Target, thioredoxin domain-containing protein from Neptunomonas (possibly one domain of it): MSKNQTICDDQSLGLAVSKGAHLVMFGAERCGVCKVIWPQLLAALDERWPSLKLHYIDCEKHQENCAQQGVYSLPVVRLYFDGRLYLEKIQVFSLGPFISDISKLCEQYSVQNEG
Starting binder, a nanobody (VHH): QVQLVESGGGLVQAGDSLRLSCAASGRTSRLLVMAWFRQAPGKEREFVAAINLILDDTYYADSVRGRFTISKDNAKNTVNLRMNSLKSEDTAIYYCAAAEEYSESEIQRPSSYDYWGQGTQVTVSS

Predicted starting complex, target first:
């Protein structure tokens, strides 16, 4: 488990991501794609964006949380800044372009909040 | 508190091109996506095109792909829809829409959009 990895508790995810930068992945132990992409997301983002909090939600263990978030297929990865959804990918997507988009959004968020 | 104003509609012949513009004013800094929808008489409002205002990703309904192009002009807070090879089936009121949240999976749903313009009529005659 990486330094930034967090498993959300029973509280609303909306409250958890209401301030700051958050990447949330919805996955499951039986999801083969999830097991491949999560470590790659951690490796690409954890050190580069230390203020970006990385959350993994196991939808087999937290079925109510995933249902409340409208997650009906896996994986789902969402990027929030100050509680607002900025980016979402579902199931199959190209990881390289996705990481590039996350980085662009994090750069823009960092500049706005440093000024 | 965003206002959207469409312009550029009119009467054209089949095969012609037309350019619609949507100017956004007010508190626009929180907008993440702008889109075009259209509604023909007696039909439900349907998605036409959308653009992510930060990442520049574009999305099109299958019925317009390859004929319509959505683009943005950051200097004017405007989004444009260039419509080529117009058909009589493109006749509709075209509405500009904008949202403060972005969800790729829900980008074609009208309920995903927070602000709407008044619409501009496009009529394509044969």
């Amino acid at each position: 488990m990486s330094k930034n990895q967090t498993i959300c508790d029973d509280q609303s995810l909306g409250l958890a991501v209401s301030k700051g930068a958050h990447l949330v992945m919805f996955g499951a132990e039986r999801c083969g794609v999830c097991k491949v992409i999560w470590p790659q997301l951690l490796a690409a983002l954890d050190e580069r964006w230390p203020s970006l909090k990385l959350h993994y939600i196991d939808c087999e263990k937290h079925q109510e949380n995933c249902a409340q978030q409208g997650v009906y297929s896996l994986p789902v990865v969402r990027l929030y800044f100050d509680g607002r959804l900025y980016l979402e990918k579902i199931q199959v997507f190209s990881l390289g372009p996705f990481i590039s988009d996350i980085s662009k959004l994090c750069e823009q968020y960092s500049v706005q909040n440093e000024g | 508190q965003v206002q959207l104003v469409e312009s550029g509609g009119g009467l054209v012949q089949a095969g012609d091109s037309l350019r619609l513009s949507c100017a956004a004013s007010g508190r626009t800094s929180r907008l993440l996506v702008m889109a075009w929808f259209r509604q023909a008489p007696g039909k439900e409002r349907e998605f036409v095109a959308a653009i992510n205002l930060i990442l520049d990703d574009t999305y099109y309904a299958d019925s317009v792909r390859g004929r319509f192009t959505i683009s943005k002009d950051n200097a004017k807070n405007t989004v444009n829809l260039r419509m080529n090879s117009l058909k009589s089936e493109d006749t509709a009121i075209y509405y500009c829409a904008a949202a403060e949240e972005y969800s790729e999976s829900e980008i074609q749903r009208p309920s995903s959009y927070d602000y709407w313009g008044q619409g501009t009529q496009v009529t394509v005659s044969s």

Both chains are numbered sequentially as shown, not by an antibody scheme. The binding effects and structures described here are plausible, but they are computed, and none has been measured.

The site on the target combines a strand, Arg84 to Ile90, with a helix that presents Asp101, Lys104, Leu105 and Gln108. It therefore offers a greasy centre (Leu85, Tyr86, Leu87, Leu105) ringed by charged residues. In the starting binder, CDR1 reaches Arg84 and Tyr86 through Arg30 and Leu32. CDR2 lies towards the helix, with Ile54 and Leu55 against Leu105. CDR3 runs along the strand: Tyr102 pairs with Leu85 backbone to backbone, Ser103 and Ser105 hydrogen-bond to Glu88, and Glu104 forms a salt bridge with Lys89.

Each mutant below is compared with the working design, meaning the best binder so far. Changes are carried forward only when the mutant is predicted to bind better.

## Mutant 1: Leu31Tyr + Leu32Met

Both changes are in CDR1. In the starting binder, Leu31 only grazes the target's Arg84, while Leu32 packs against Tyr86. The pair is predicted to be destabilizing for binding, and the starting binder remains the working design. The model does not place either new side chain reliably, so the contacts cannot explain the result or divide it between the two changes.

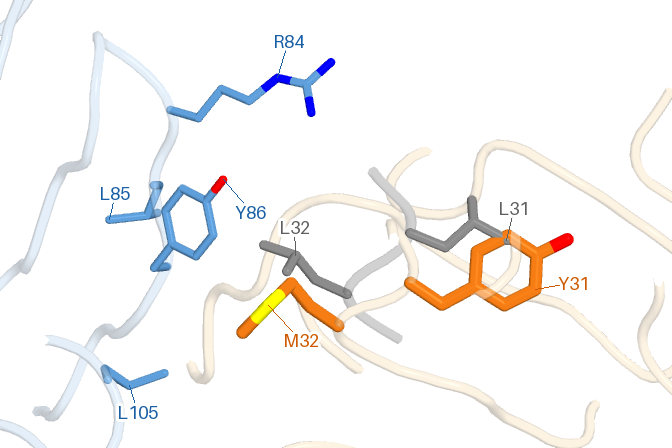
Leu31Tyr + Leu32Met near target residues Arg84, Leu85, Tyr86 and Leu105, with the old side chains gray, the new ones orange and the target blue. Only one of the repeated predictions is pictured each time, with dashes for its possible hydrogen bonds; only those that persist from model to model count as bonds in the text.

## Mutant 2: Ile54Leu + Asp57His

Both changes are in CDR2. Ile54 packs on the target's Tyr86 and Leu105, and Asp57 sits close to Asp101, which carries the same negative charge. The predicted effect of Ile54Leu + Asp57His on binding is positive, and large; the pair enters the working design. Leu54 keeps the old packing and its backbone adds a hydrogen bond to Gln108, while His57 packs on Asp101 and hydrogen-bonds to it. Replacing a repulsion with an attraction probably helps, although the two changes are not tested apart.

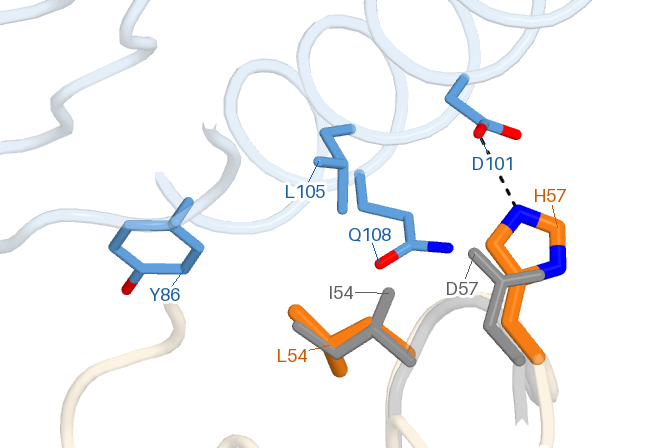
Ile54Leu + Asp57His beside target residues Tyr86, Asp101, Leu105 and Gln108.

## Mutant 3: Leu31Thr + Ser103Phe

Leu31, in CDR1, has no steady contact with the target. Ser103, in CDR3, packs on Glu88 and hydrogen-bonds to it. In summary, Leu31Thr + Ser103Phe is a predicted setback, and the working design stands. Thr31 still finds no steady partner, and Phe103 packs on Leu85 instead of bonding to Glu88. A likely reason is that phenylalanine cannot replace serine's hydrogen bond.

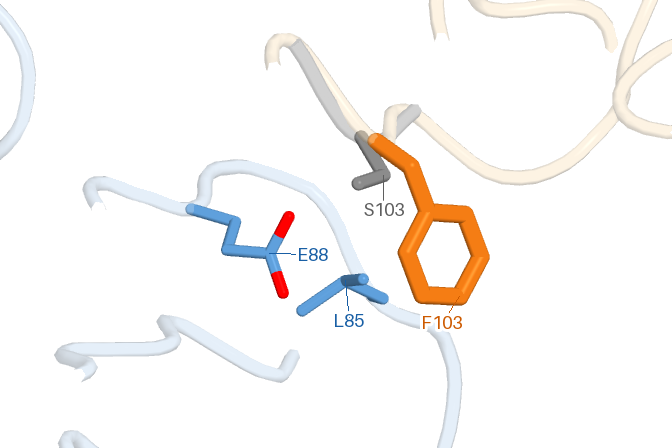
Ser103Phe beside target residues Leu85 and Glu88.

## Mutant 4: Leu54Tyr + Leu55Phe

Two neighbouring CDR2 leucines become aromatic. Leu54 packs on the target's Tyr86 and Leu105, with a backbone hydrogen bond to Gln108; Leu55 packs on Asp101, Lys104 and Leu105. Swapped into the working design, the two changes are predicted to impair binding badly, and they are dropped. Neither ring has a trustworthy position in the model. Two larger side chains may be too bulky for this surface, but the contacts cannot confirm it.

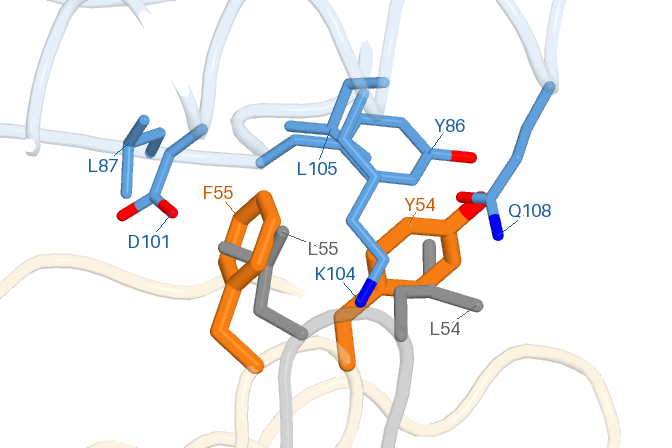
Leu54Tyr + Leu55Phe near target residues Tyr86, Leu87, Asp101, Lys104, Leu105 and Gln108.

## Mutant 5: Leu32Arg + Ser105Arg

An arginine is introduced in CDR1 and another in CDR3. Leu32 packs on the target's Tyr86, and Ser105 hydrogen-bonds to Glu88. With Leu32Arg + Ser105Arg under evaluation, the resulting binder is predicted to be much looser than the working design, which is kept. Arg32 packs on Tyr86 and hydrogen-bonds to it, but lies near the like-charged Arg84. Arg105 packs on Ile90 without keeping the bond to Glu88, and contacts made by the binder's Glu101 and Tyr102 with Leu85 and Tyr86 disappear. Repulsion from Arg84 probably contributes.

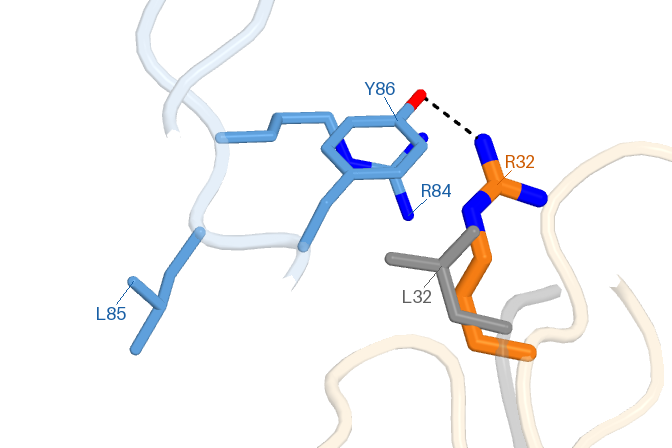
Leu32Arg beside target residues Arg84, Leu85 and Tyr86.

## Mutant 6: Leu54Tyr

This CDR2 change now appears alone. Leu54 still packs on the target's Tyr86 and Leu105, and its backbone still bonds to Gln108. Leu54Tyr is predicted to be strongly destabilizing for binding, so Leu54 stays. Tyr54 packs on Leu105 and Gln108 but loses Tyr86 and the backbone bond. The binder's His57 also loses its packing on Asp101, and Glu101 its hydrogen bond to the backbone of Leu85. The larger, more polar side chain probably fits poorly where leucine sits well.

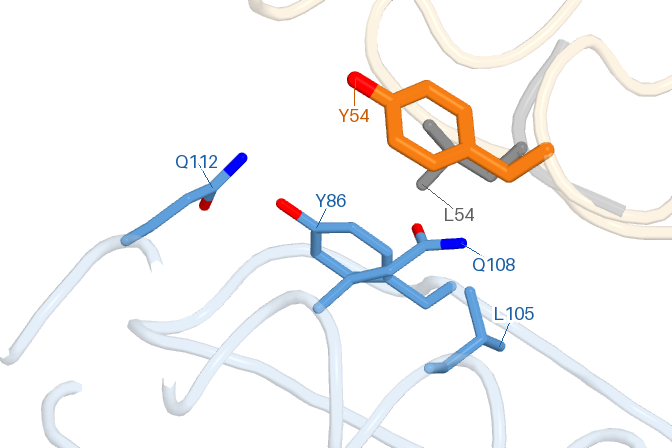
Leu54Tyr among target residues Tyr86, Leu105, Gln108 and Gln112.

## Mutant 7: Glu104Ile

Glu104, in CDR3, forms a salt bridge with the target's Lys89. The predicted effect of Glu104Ile on binding is negative, and large, so the glutamate is retained. The whole binder shifts. Ile104 packs on Leu85, Tyr86 and Leu87 and pairs with the backbone of Leu85, and the binder's Glu101 gains a salt bridge with Arg84, but Arg30 loses all its contacts with Arg84. Isoleucine has no charge to offer Lys89, and the new greasy contacts apparently do not compensate.

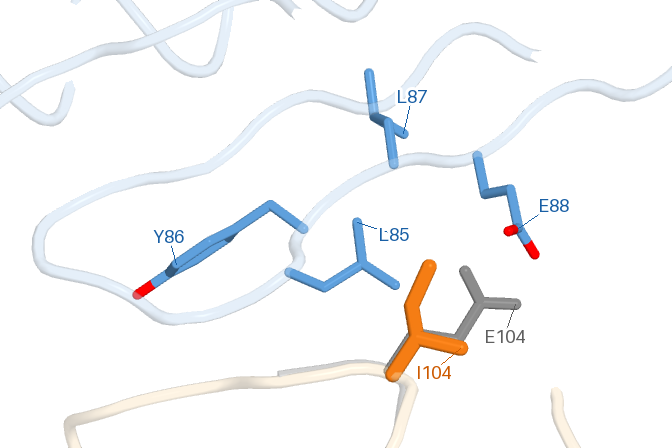
Glu104Ile near target residues Leu85, Tyr86, Leu87 and Glu88, with the old binder laid onto the new pose.

## Mutant 8: Ser103Glu + Glu104Met

These CDR3 neighbours both face the strand: Ser103 packs on the target's Glu88 and hydrogen-bonds to it, and Glu104 holds Lys89 in a salt bridge. In summary, Ser103Glu + Glu104Met is a predicted setback, and neither change is kept. The binder shifts again. Glu103 turns to Arg84 and Leu85, Met104 packs along Leu85 to Glu88, and Arg30 loses its hold on Arg84. Loss of the charge pairing with Lys89 is a plausible cause, though the changes are not separated.

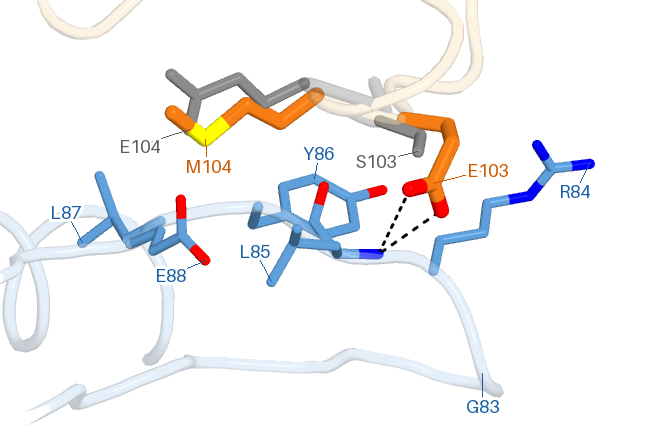
Ser103Glu + Glu104Met along target residues Gly83, Arg84, Leu85, Tyr86, Leu87 and Glu88, with the old binder laid onto the new pose.

## Mutant 9: Leu31Met + Tyr102Leu

Leu31, in CDR1, makes no steady contact. Tyr102, in CDR3, pairs with the backbone of the target's Leu85 and packs on Tyr86 and Leu87. Swapped into the working design, the pair is predicted to impair binding severely, and it is set aside. The model gives no dependable placement for Met31 or Leu102. Losing the aromatic ring at 102 may matter, but the contacts cannot show it.

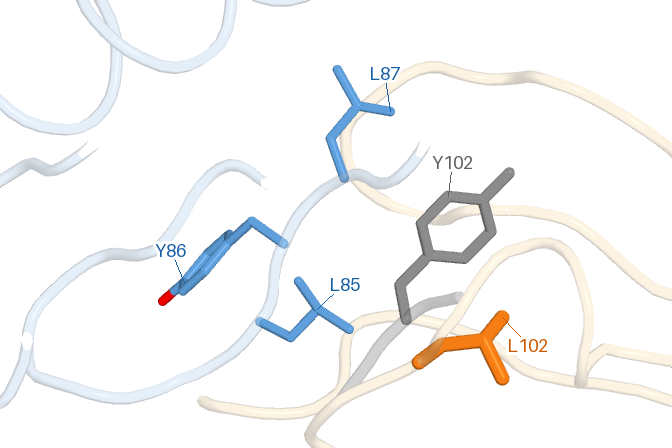
Tyr102Leu near target residues Leu85, Tyr86 and Leu87, with the variant laid onto the earlier design's pose.

## Mutant 10: Leu32Val + His57Arg

Leu32, in CDR1, packs on the target's Tyr86; His57, in CDR2, packs on Asp101 and hydrogen-bonds to it. With Leu32Val + His57Arg under evaluation, the resulting binder is predicted to be far looser than the working design, which is unchanged. Val32 still packs on Tyr86, and Arg57 forms a salt bridge with Asp101. However, Arg57 also approaches the like-charged Lys89, and hydrogen bonds from the binder's Glu100 and Glu101 to the strand are lost. The repulsion from Lys89 may offset the new salt bridge.

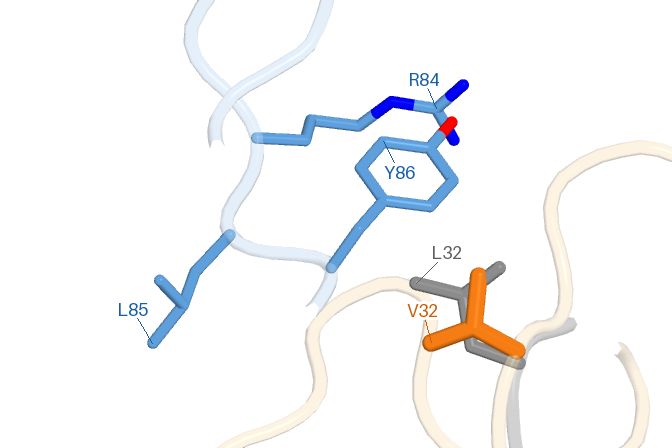
Leu32Val beside target residues Arg84, Leu85 and Tyr86.

## Mutant 11: Tyr102Arg

Tyr102 still pairs with the backbone of the target's Leu85 and packs on Tyr86 and Leu87. Tyr102Arg, tested alone, is predicted to be destabilizing for binding, and Tyr102 remains. Arg102 makes only light contact with Leu85 through Glu88, and the binder's Glu101 loses its bond to the backbone of Leu85. A flexible, charged chain is probably a poor substitute for a flat ring on this greasy stretch.

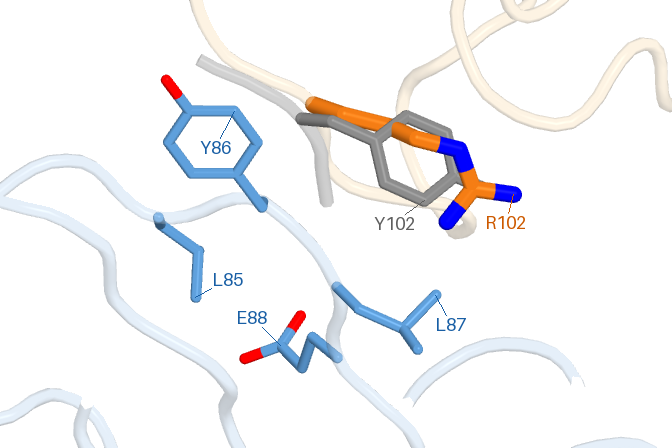
Tyr102Arg along target residues Leu85, Tyr86, Leu87 and Glu88.

## Mutant 12: Tyr102Phe

The same CDR3 tyrosine, with its pairing to the target's Leu85 and its packing on Tyr86 and Leu87, now loses only its hydroxyl. The predicted effect of Tyr102Phe on binding is positive, and Phe102 joins the working design. The pairing and packing all persist, and the binder's Glu101 additionally packs on Arg84. The tyrosine hydroxyl has no recorded bond to the target, so a less polar ring probably suits this greasy surface better.

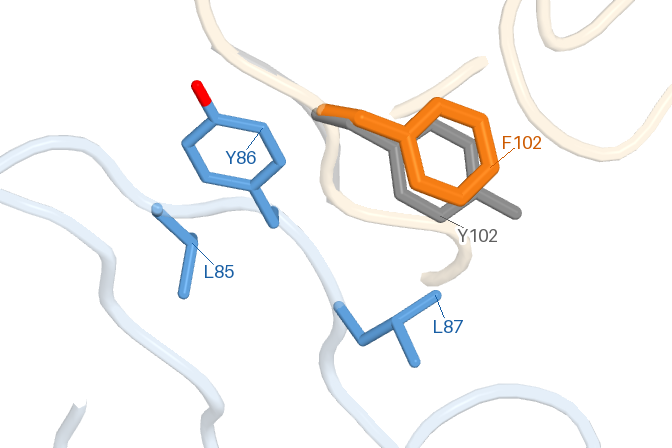
Tyr102Phe beside target residues Leu85, Tyr86 and Leu87.

## Mutant 13: Phe102Tyr + Glu104Gln

Phe102 pairs with the target's Leu85 and packs on Tyr86 and Leu87, and Glu104 forms its salt bridge with Lys89. In summary, Phe102Tyr + Glu104Gln is a predicted setback, and both original residues stay. Tyr102 makes the same contacts as Phe102, while Gln104 keeps only a hydrogen bond to Lys89. Glutamine's missing charge is a likely factor, alongside the returned hydroxyl.

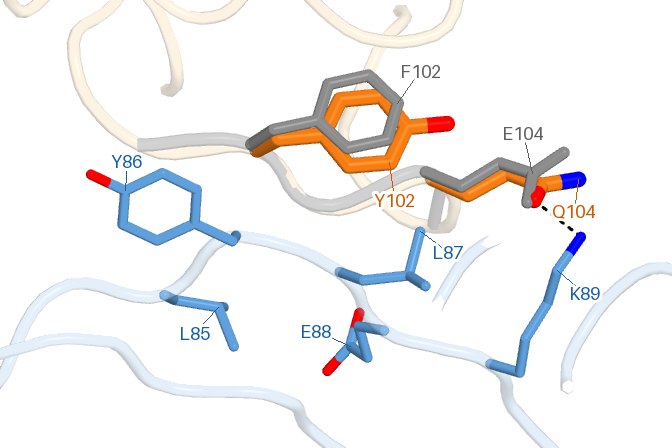
Phe102Tyr + Glu104Gln along target residues Leu85, Tyr86, Leu87, Glu88 and Lys89.

## Mutant 14: Leu32Phe + Ser103Thr

Leu32 packs on the target's Tyr86 from CDR1, and Ser103 hydrogen-bonds to Glu88 from CDR3. Swapped into the working design, the two changes are predicted to impair binding greatly, and they are not adopted. Neither new side chain is positioned with confidence, so the contacts leave the cause open.

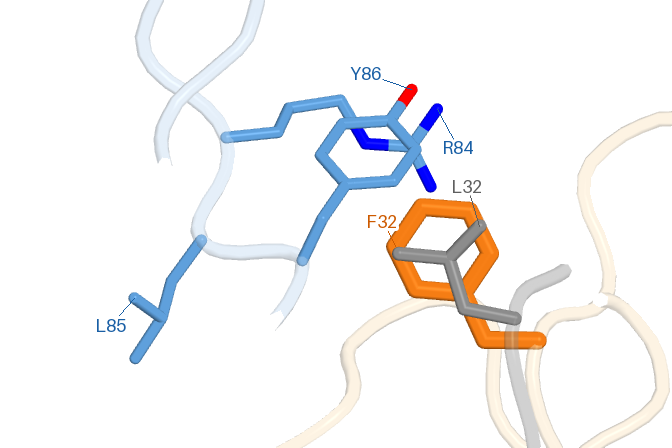
Leu32Phe near target residues Arg84, Leu85 and Tyr86.

## Mutant 15: Asn52His + Ile107Leu

Neither Asn52, in CDR2, nor Ile107, in CDR3, has a steady contact with the target. With Asn52His + Ile107Leu under evaluation, the resulting binder is predicted to be tighter than the working design, and both changes are carried forward. The side chain of His52 hydrogen-bonds to the backbone of Tyr86, whereas Leu107 still touches nothing steadily. The binder's Glu104 and Ser105 gain backbone bonds to Glu88, while Phe102 loses its packing on Leu87. The new histidine bond is a plausible source of the gain, but the pair is not separated.

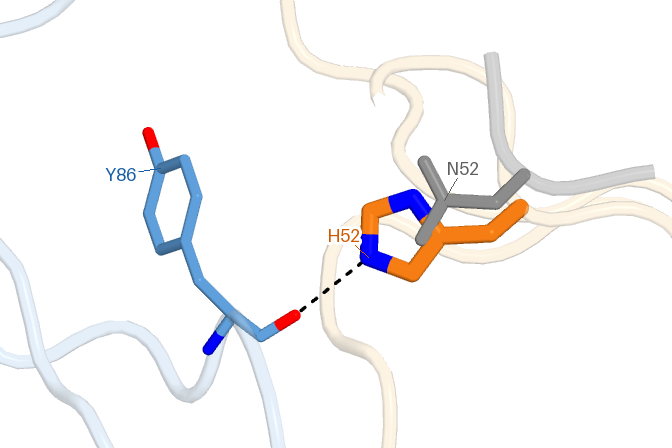
Asn52His beside target residue Tyr86.

## Mutant 16: Leu54Val + Glu104Asp

Leu54 packs on the target's Tyr86 and Leu105. Glu104 holds Lys89 in a salt bridge and bonds to Glu88 through its backbone. The combination is predicted to be destabilizing for binding, and the working design is retained. Val54 packs on Leu105 and Gln108 but not Tyr86; Asp104 keeps the salt bridge but loses the backbone bond. Valine's smaller size may explain the lost packing.

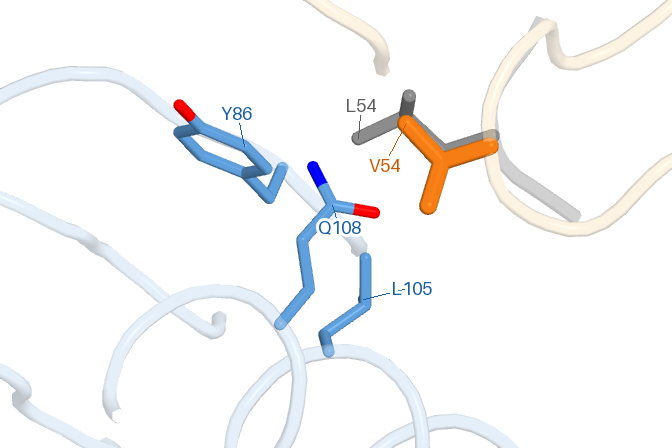
Leu54Val beside target residues Tyr86, Leu105 and Gln108.

## Mutant 17: His52Phe

His52, in CDR2, hydrogen-bonds to the backbone of the target's Tyr86. The predicted effect of His52Phe on binding is negative, and large, so the histidine stays. Phe52 packs on Leu87 and Leu105, but the binder's His57, Glu101 and Glu104 each lose a contact. Phenylalanine's side chain cannot make the hydrogen bond, which probably accounts for part of the loss.

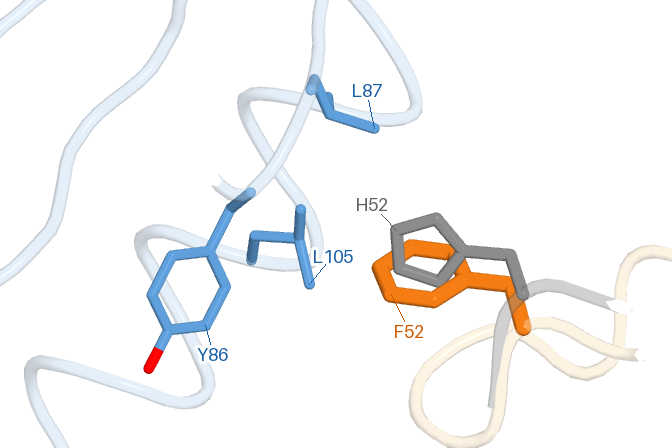
His52Phe beside target residues Tyr86, Leu87 and Leu105.

## Mutant 18: Phe102Trp + Glu104Asp

Phe102 pairs with the target's Leu85 and packs on Tyr86; Glu104 holds Lys89 and bonds to Glu88 through its backbone. In summary, Phe102Trp + Glu104Asp is a large predicted setback, and neither change is kept. Trp102 retains its pairing and also packs on Leu87, but Asp104 loses the salt bridge, and the binder's Glu101 and Ser103 lose bonds to Leu85 and Glu88. The shorter acid, the larger ring or both may be responsible.

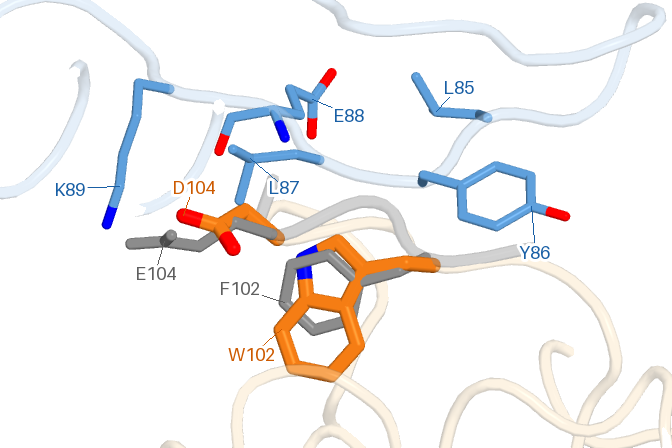
Phe102Trp + Glu104Asp along target residues Leu85, Tyr86, Leu87, Glu88 and Lys89.

## The final design

The best design overall is the one reached with mutant 15. It carries Asn52His, Ile54Leu, Asp57His, Tyr102Phe and Ile107Leu, and is predicted to bind far better than the starting binder.

Final design: QVQLVESGGGLVQAGDSLRLSCAASGRTSRLLVMAWFRQAPGKEREFVAAIHLLLDHTYYADSVRGRFTISKDNAKNTVNLRMNSLKSEDTAIYYCAAAEEFSESELQRPSSYDYWGQGTQVTVSS

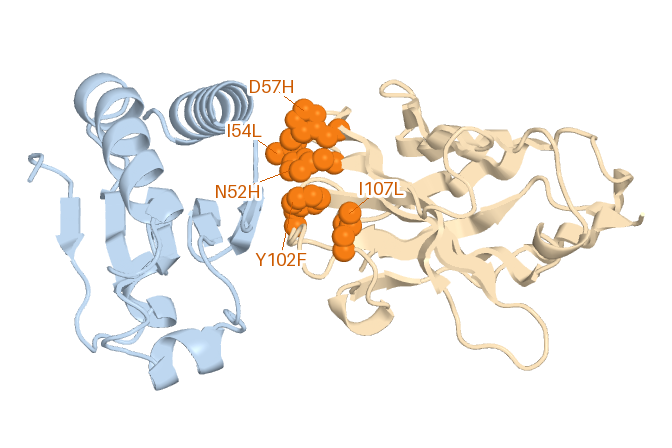
The whole final complex, with the target pale blue, the binder pale orange and the side chains that differ from the start shown as orange spheres.

## What this target wants from a binder

The predictions favor a CDR3 that lies along the strand and a CDR2 that reaches the helix. At 102, they favor a flat, greasy ring: phenylalanine beats tyrosine, and arginine is worse than tyrosine. Leucine and tryptophan also fare badly there, but only alongside other changes. At 104, glutamate suits Lys89. Isoleucine alone is costly, and methionine, glutamine and aspartate appear only in weaker pairs.

In CDR2, leucine is favored at 54 for Tyr86 and Leu105; tyrosine alone is clearly harmful, and valine is doubtful. Histidine at 52 is preferred to phenylalanine, and its hydrogen bond to the strand's backbone is the likely reason. Histidine at 57 appears to suit Asp101 better than aspartate, while arginine there brings a positive charge near Lys89. Both histidines arrive with partner changes, so their separate shares are unknown.

Leucine at 32 and 55, and serine at 103 and 105, are best left alone on present evidence, although every replacement there is tested in a pair. Position 31 makes little contact and offers no demonstrated gain. The broad cautions are to avoid placing like charges beside Arg84, Lys89 or Asp101, to avoid trading the Lys89 salt bridge for greasy packing, and not to assume that a bigger side chain, or an added contact, means a better binder.